# Nanobody edits against a Rhodobacterales HEPN domain-containing protein

Target, a HEPN domain-containing protein from Rhodobacterales: MFDIPMGSTALHHFVARHSKALQNAALLLGGLPWFRRVQATIERLQYGASIGCVRSSDFQALHELLTLHHVHDAQRPEAAYFARLDPAAPYVEDICLLADELQEAINATEFSIRNSGTGRRGEAKDG

Starting nanobody, numbered sequentially along the chain: EVQLVESGGGVVQPGGSLRLSCVASRILVSKVSMAWYRQTPGNQRDWLATILRHGVLNYADSVKGRFTVSRDNAKNTVYLQMNSLRPEDTALYYCRDMRYDYWGQGTLVTVSS

Here is the predicted structure of the unmutated complex.
Amino acid sequence: MFDIPMGSTALHHFVARHSKALQNAALLLGGLPWFRRVQATIERLQYGASIGCVRSSDFQALHELLTLHHVHDAQRPEAAYFARLDPAAPYVEDICLLADELQEAINATEFSIRNSGTGRRGEAKDG
Amino acid sequence: EVQLVESGGGVVQPGGSLRLSCVASRILVSKVSMAWYRQTPGNQRDWLATILRHGVLNYADSVKGRFTVSRDNAKNTVYLQMNSLRPEDTALYYCRDMRYDYWGQGTLVTVSS
């Protein structure tokens, strides 16, 4: 559990800037189940007492969605949504850029946590 | 301004292969998604394949399994490897930058006996 005040991390700022774009991308790329999952992730970050209320696995899964990591796995619902995307549409490139900004926000948040002296245990590497 | 230059087109027999190149200037192909299209006279441009900036590939059903997109970031070039060519693949082939919507001038592929 990270001991950083709510609203102070790069992830908090990223989500504040991109909340609607993230939800729209989730709906487009994974339908209503992914829309609800992303919405819940945003809510946990916004209303949690610390960044520890939002697990790194939530943002890893979001990054995988936005980078289209699973679209060629026919057993995943992402494949069907990807097949229906307009490959010429400008929103596809916007989603790719959003994925890059998310990774930057994750990296910056992890750097801040590491420099605050919390989460420096060896087990934190699984995280 | 962005410039895209296609090359590698030519005349080939059915069943043959060609590799098209798209060399980019003033953008990095590693930083944008790139696509290939083709056009026959009197028709709209048909999307063929995309390589997304994170490396994910997408192909039109008409070319899946026969065409392969790849990227060489050091040469700032995107390739379209075309195998098992058919007469209906005869067209002008274009590359497109998906971020800024620039197009090349095209390279002609003719598949005939």

All structures and effects on binding are a prediction model's estimates, presumably reasonable but never measured.

## CDR2 and the target helix around D100

Round 1 changes R to G at position 53 of the binder, where the arginine rests against target C96 and forms a salt bridge with D100. So edited, the binder is predicted to bind far less readily, and the starting design remains the incumbent. No reliable complex emerges. Glycine removes all side-chain contact and may also loosen the CDR2 loop.

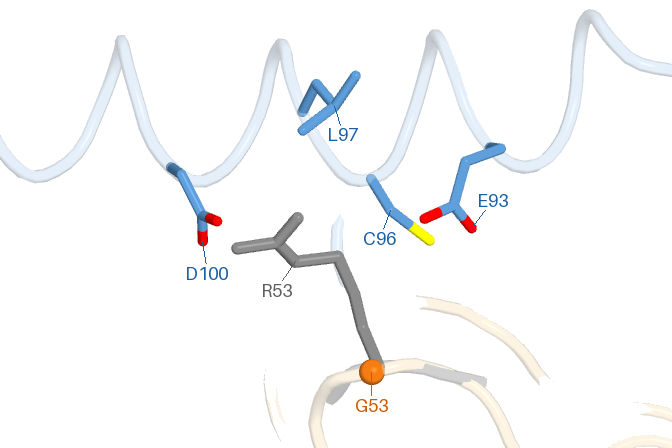
R to G at position 53, laid onto the earlier pose near target E93, C96, L97 and D100, with the old side chain gray, the new one orange and target residues blue. Only one of the repeated predictions is pictured each time, with dashes for its possible hydrogen bonds; the text goes by what most predictions agree on, which may be fewer bonds.

Round 2 changes H to S at position 54. The histidine touches target T67 and C96 and hydrogen-bonds to D100. Carrying serine, the binder forms a far weaker predicted interaction than the incumbent, and the edit is dropped. Its placement is uncertain, but serine is probably too short to reach D100 while covering the neighbouring surface.

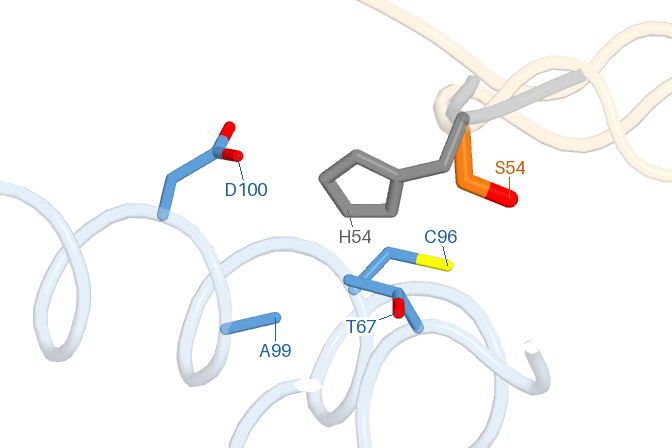
H to S at position 54, laid onto the earlier pose near target T67, C96 and D100.

## CDR2 and the target loops

Round 3 pairs V to T at position 56 with N to L at position 58. The valine contacts target L68, and the asparagine target F82. Predicted binding after these edits is better, and the variant becomes the incumbent. Binder T56 keeps the L68 contact and hydrogen-bonds to the backbone of target T67, while binder L58 meets both L68 and F82. Binder positions 52 to 54 gain contact with target C96 or D100, though binder L57 loses its backbone hydrogen bond to target H72. Leucine plausibly suits this nonpolar patch better than an amide does, but neither edit is isolated.

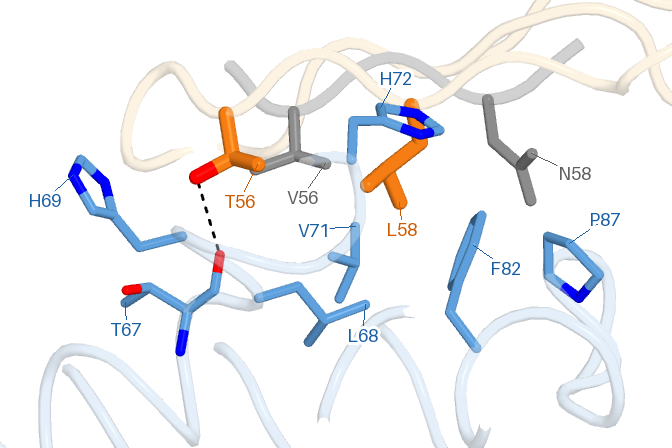
V to T at position 56 and N to L at position 58, with target T67, L68 and F82.

Round 4 combines T to G at position 56 with L to R at position 57. The threonine engages target T67 and L68, whereas the leucine only grazes H72. The pair tends to worsen modelled binding severely and is discarded. With no dependable structure, the loss of threonine's contacts cannot be separated from the added charge.

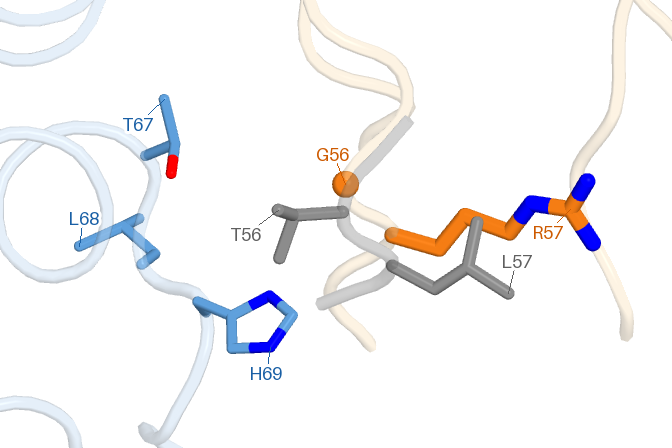
T to G at position 56 and L to R at position 57, with target T67, L68 and H69.

Round 5 introduces M to T at position 34, a CDR1 site without steady target contact, and T to V at position 56, where the threonine engages target T67 and L68. Per the model, these edits probably enhance recognition, and both are carried forward. Binder T34 also makes no steady contact. The restored V56 touches target L68 without bonding to T67, and the backbone bond to target H72 shifts from binder Y59 to L57. Binder H54 and L58 lose some packing. The contacts do not clearly explain the gain, although position 34 could act indirectly through the fold.

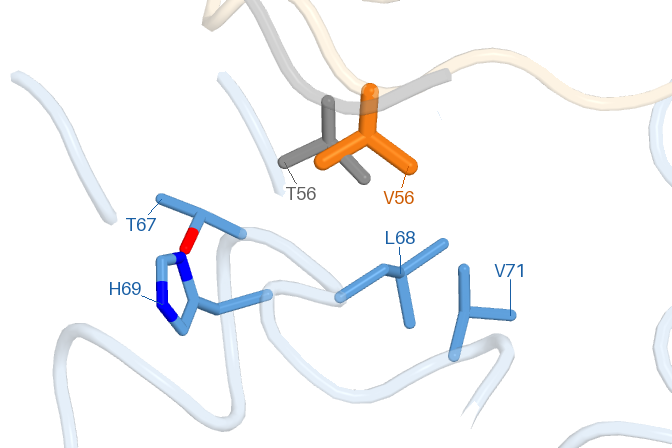
T to V at position 56, with target T67, L68, H69 and V71.

Round 6 makes L to Y at position 58 and M to R at position 98. In the incumbent, the leucine lies against target V71, and the CDR3 methionine against target A88 and E93. This variant is predicted to underperform the incumbent by a wide margin and is set aside. The model cannot place it with confidence. Either larger, more polar side chain might crowd the interface.

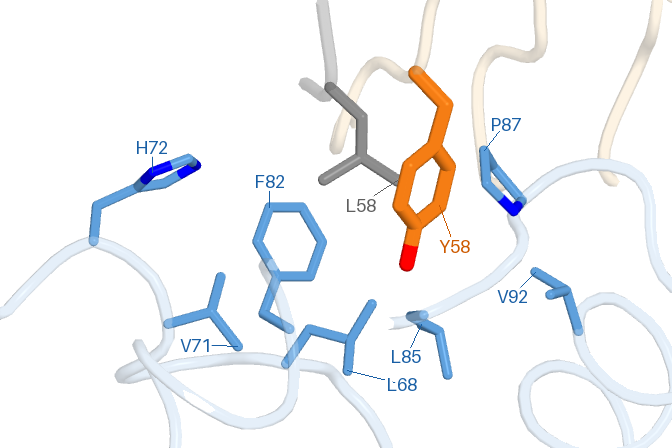
L to Y at position 58, with target L68, V71, F82 and P87.

## The surface around target E93 and C96

Round 7 changes only M to N at position 98, the residue contacting target A88 and E93. The binder is now expected to bind less readily, so methionine stays. Asparagine merely brushes E93, and binder S33 loses its backbone hydrogen bond to that residue. The short amide probably cannot fill the space that methionine occupies.

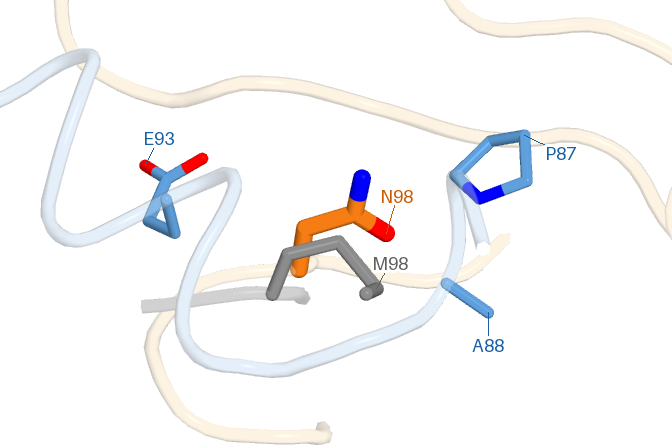
M to N at position 98, with target P87, A88 and E93.

Round 8 joins L to M at position 52 with H to G at position 54. The leucine contacts target L68 and C96, and the histidine engages T67, C96 and D100. With both edits, the computed interaction is much weaker than the incumbent's, and neither is kept. No trustworthy arrangement is found. Removing histidine may suffice, as in round 2, which leaves the effect of methionine unknown.

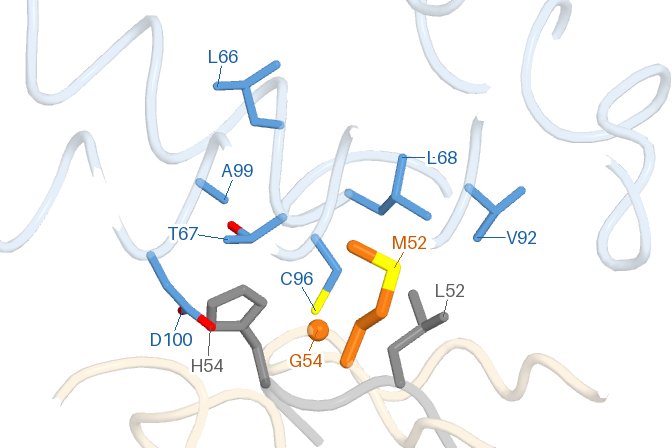
L to M at position 52 and H to G at position 54, with target T67, L68, C96 and D100.

Round 9 changes S to D at position 33. This CDR1 serine hydrogen-bonds to target E93 through both backbone and side chain. Predicted binding after the edit is far worse, and the incumbent stands. The binding geometry is unresolved, but aspartate likely replaces a hydrogen-bond donor with a charge that repels the glutamate.

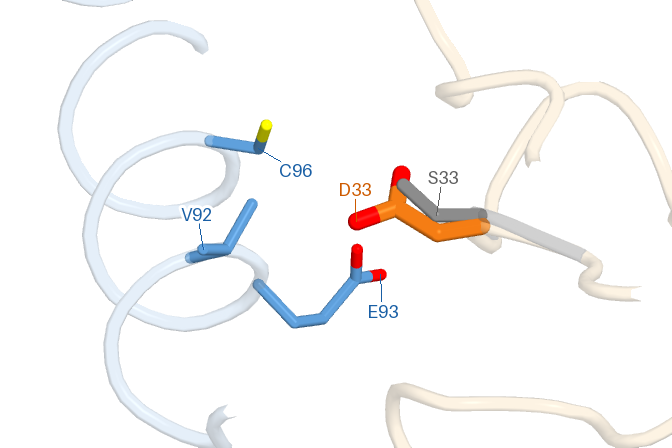
S to D at position 33, laid onto the earlier pose near target V92, E93 and C96.

Round 10 tries S to N at position 33, again replacing the serine bonded to target E93. This edit tends to leave modelled binding about the same and is not adopted. Asparagine keeps a side-chain hydrogen bond to E93, although the backbone bond and binder M98's contact with E93 disappear. Since asparagine resembles aspartate in shape, the contrast suggests that charge and donor ability matter here.

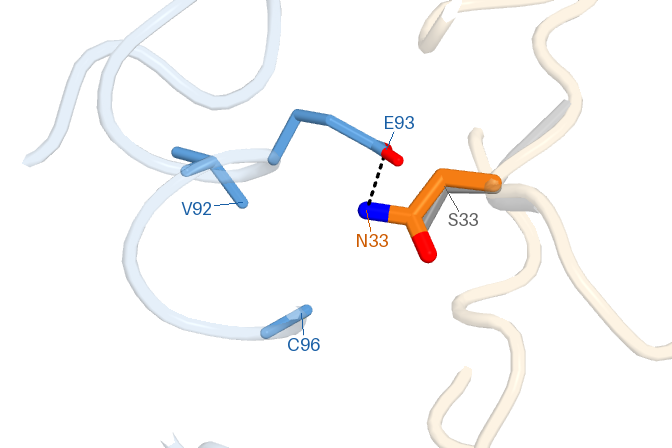
S to N at position 33, with target V92, E93 and C96.

## The nonpolar patches near target F82 and L97

Round 11 changes L to I at position 58, where the leucine touches target V71. By the model's estimate, this probably impairs recognition greatly, and leucine is retained. Isoleucine contacts target F82 and P87 instead, and binder M98 loses target A88. These shifts hardly explain so large a drop. Branching closer to the backbone may fit this site poorly.

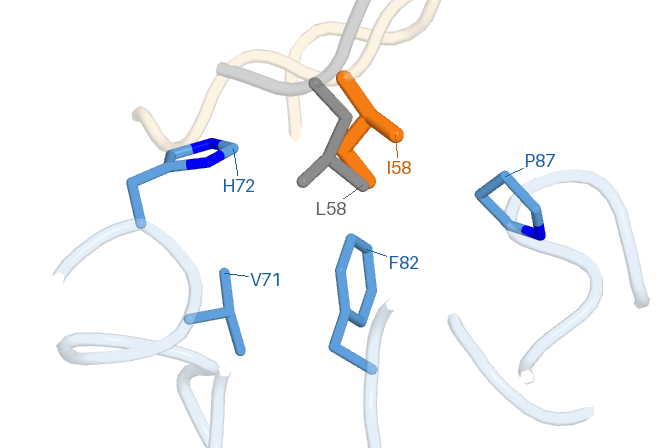
L to I at position 58, with target V71, H72, F82 and P87.

Round 12 changes R to I at position 53. In the incumbent, the arginine contacts target C96 and forms salt bridges with E93 and D100. The variant outperforms the incumbent in predicted binding and replaces it. Isoleucine gives up the salt bridges and nestles against target E93, C96 and L97. Taken with the glycine result, this suggests that the site needs side-chain bulk more than charge. Exposed salt bridges often contribute little because water competes for both partners.

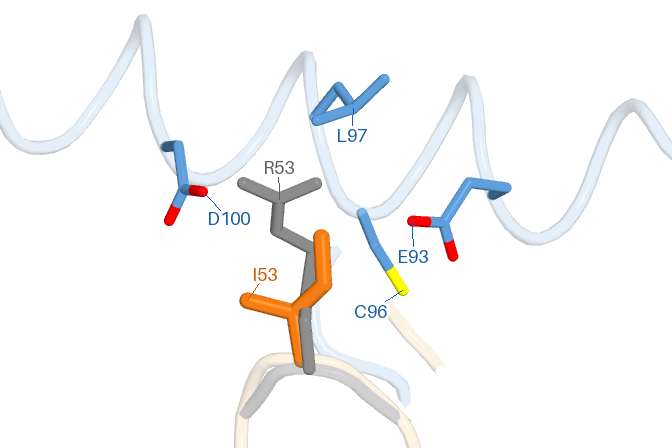
R to I at position 53, with target E93, C96, L97 and D100.

## The regions facing target E93 and H72

Round 13 couples S to T at position 33 with L to Y at position 57. The serine bonds to target E93, and the leucine's backbone to target H72. The resulting binder is predicted to bind far less readily and is dropped. No credible complex is obtained. Both edits add bulk beside hydrogen bonds, and either could disturb them.

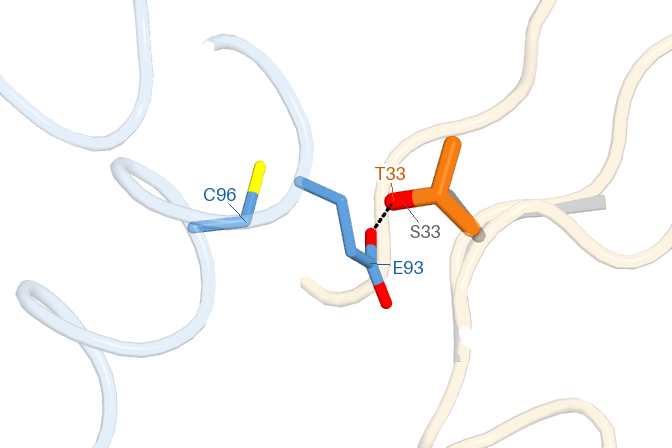
S to T at position 33, with target E93 and C96.

Round 14 makes S to N at position 33 and V to I at position 56. The serine engages target E93, while the valine now only skims target T67, L68, H69, V71 and H72. Carrying both edits, the binder has a far weaker modelled interaction, and the incumbent is unchanged. Its position on the target is uncertain. Asparagine was tolerated in round 10, which casts suspicion on isoleucine, but that test preceded the change at position 53.

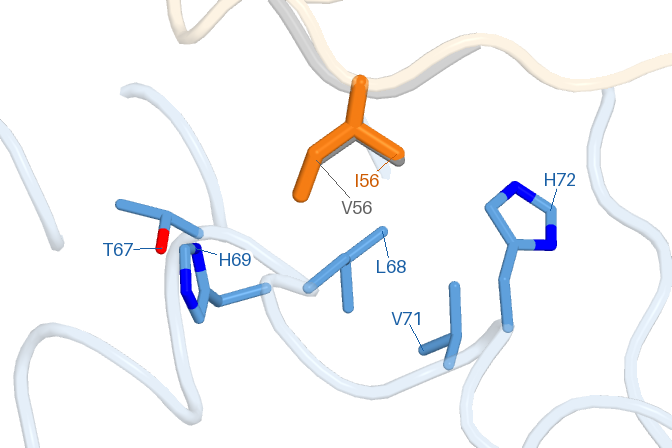
V to I at position 56, laid onto the earlier pose near target T67, L68, H69, V71 and H72.

Round 15 changes V to W at position 56, where the valine lightly touches the same target segment. Computed binding after this edit is far worse, so valine remains. The model settles on no reliable placement. Valine's light contacts may reflect a confined space that cannot accept an indole ring.

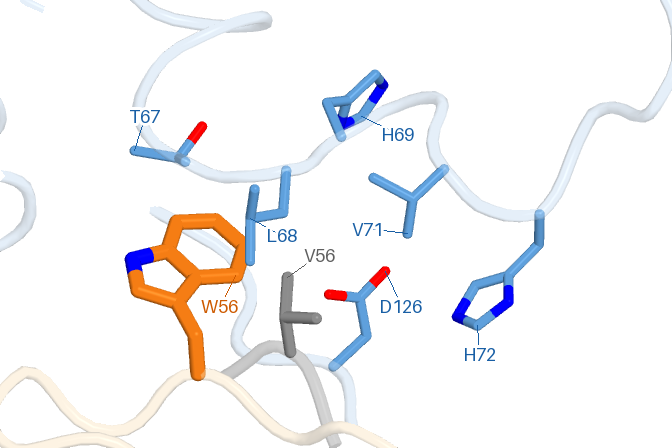
V to W at position 56, with target T67, L68, H69, V71 and H72.

Round 16 combines S to G at position 33 with L to K at position 57, residues that hydrogen-bond to target E93 and H72, respectively. The pair tends to worsen predicted binding sharply and is not kept. Binder G33 retains only the backbone bond to E93, and binder K57 scarcely meets H72. Binder L58 and K64 gain contact with target L68 and H72, but binder W47, I53 and R99 lose target A88, C96 and L97, respectively. The binder seems to shift away from the helix, though neither edit can be singled out.

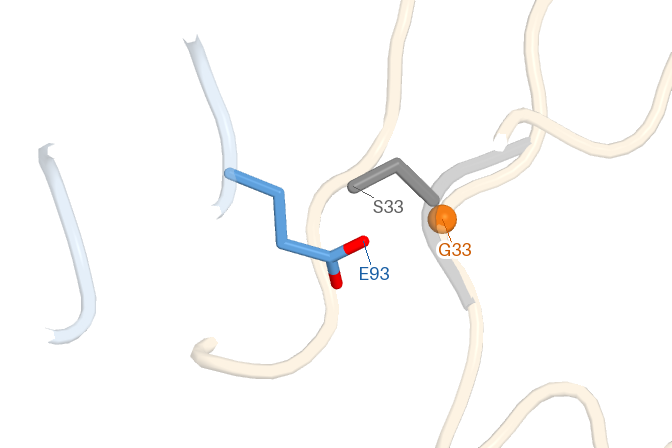
S to G at position 33 with target E93, the old binder laid onto the new pose.

## The interface as a whole

The best design comes from round 12 and carries M to T at position 34, R to I at position 53 and N to L at position 58. It has a confidently modelled interface and far better predicted binding than the start.

Its sequence: EVQLVESGGGVVQPGGSLRLSCVASRILVSKVSTAWYRQTPGNQRDWLATILIHGVLLYADSVKGRFTVSRDNAKNTVYLQMNSLRPEDTALYYCRDMRYDYWGQGTLVTVSS

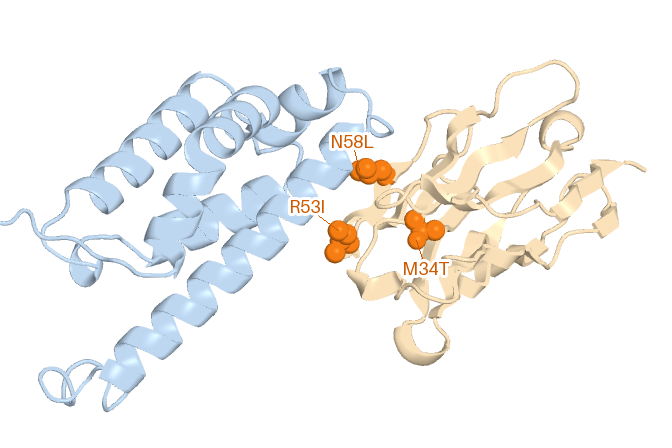
The final complex, with the target pale blue, the binder pale orange and side chains that differ from the start as orange spheres.

The predictions favor nonpolar cover around target C96 and L97, flanked by hydrogen bonds to the helix's acidic residues. At binder position 53, isoleucine is preferred to arginine. Position 54 favors histidine, which reaches target T67, C96 and D100, and position 33 favors a neutral donor to target E93, either serine or, in one background, asparagine. Methionine at position 98 is preferred to a short amide.

Toward the target loops, the predictions favor leucine at position 58 near target F82, and a compact residue such as valine at position 56. Binder W47 against target P87 and A88, L52 against L68 and C96, R99 against E93 and L97, and the L57 backbone bond to H72 complete the interface. None of these side chains is tested alone, nor is the contribution of binder T34.

The predictions disfavor negative charge at position 33, very small residues at 53 or 54, a bulky ring at 56, and even the seemingly conservative isoleucine at 58.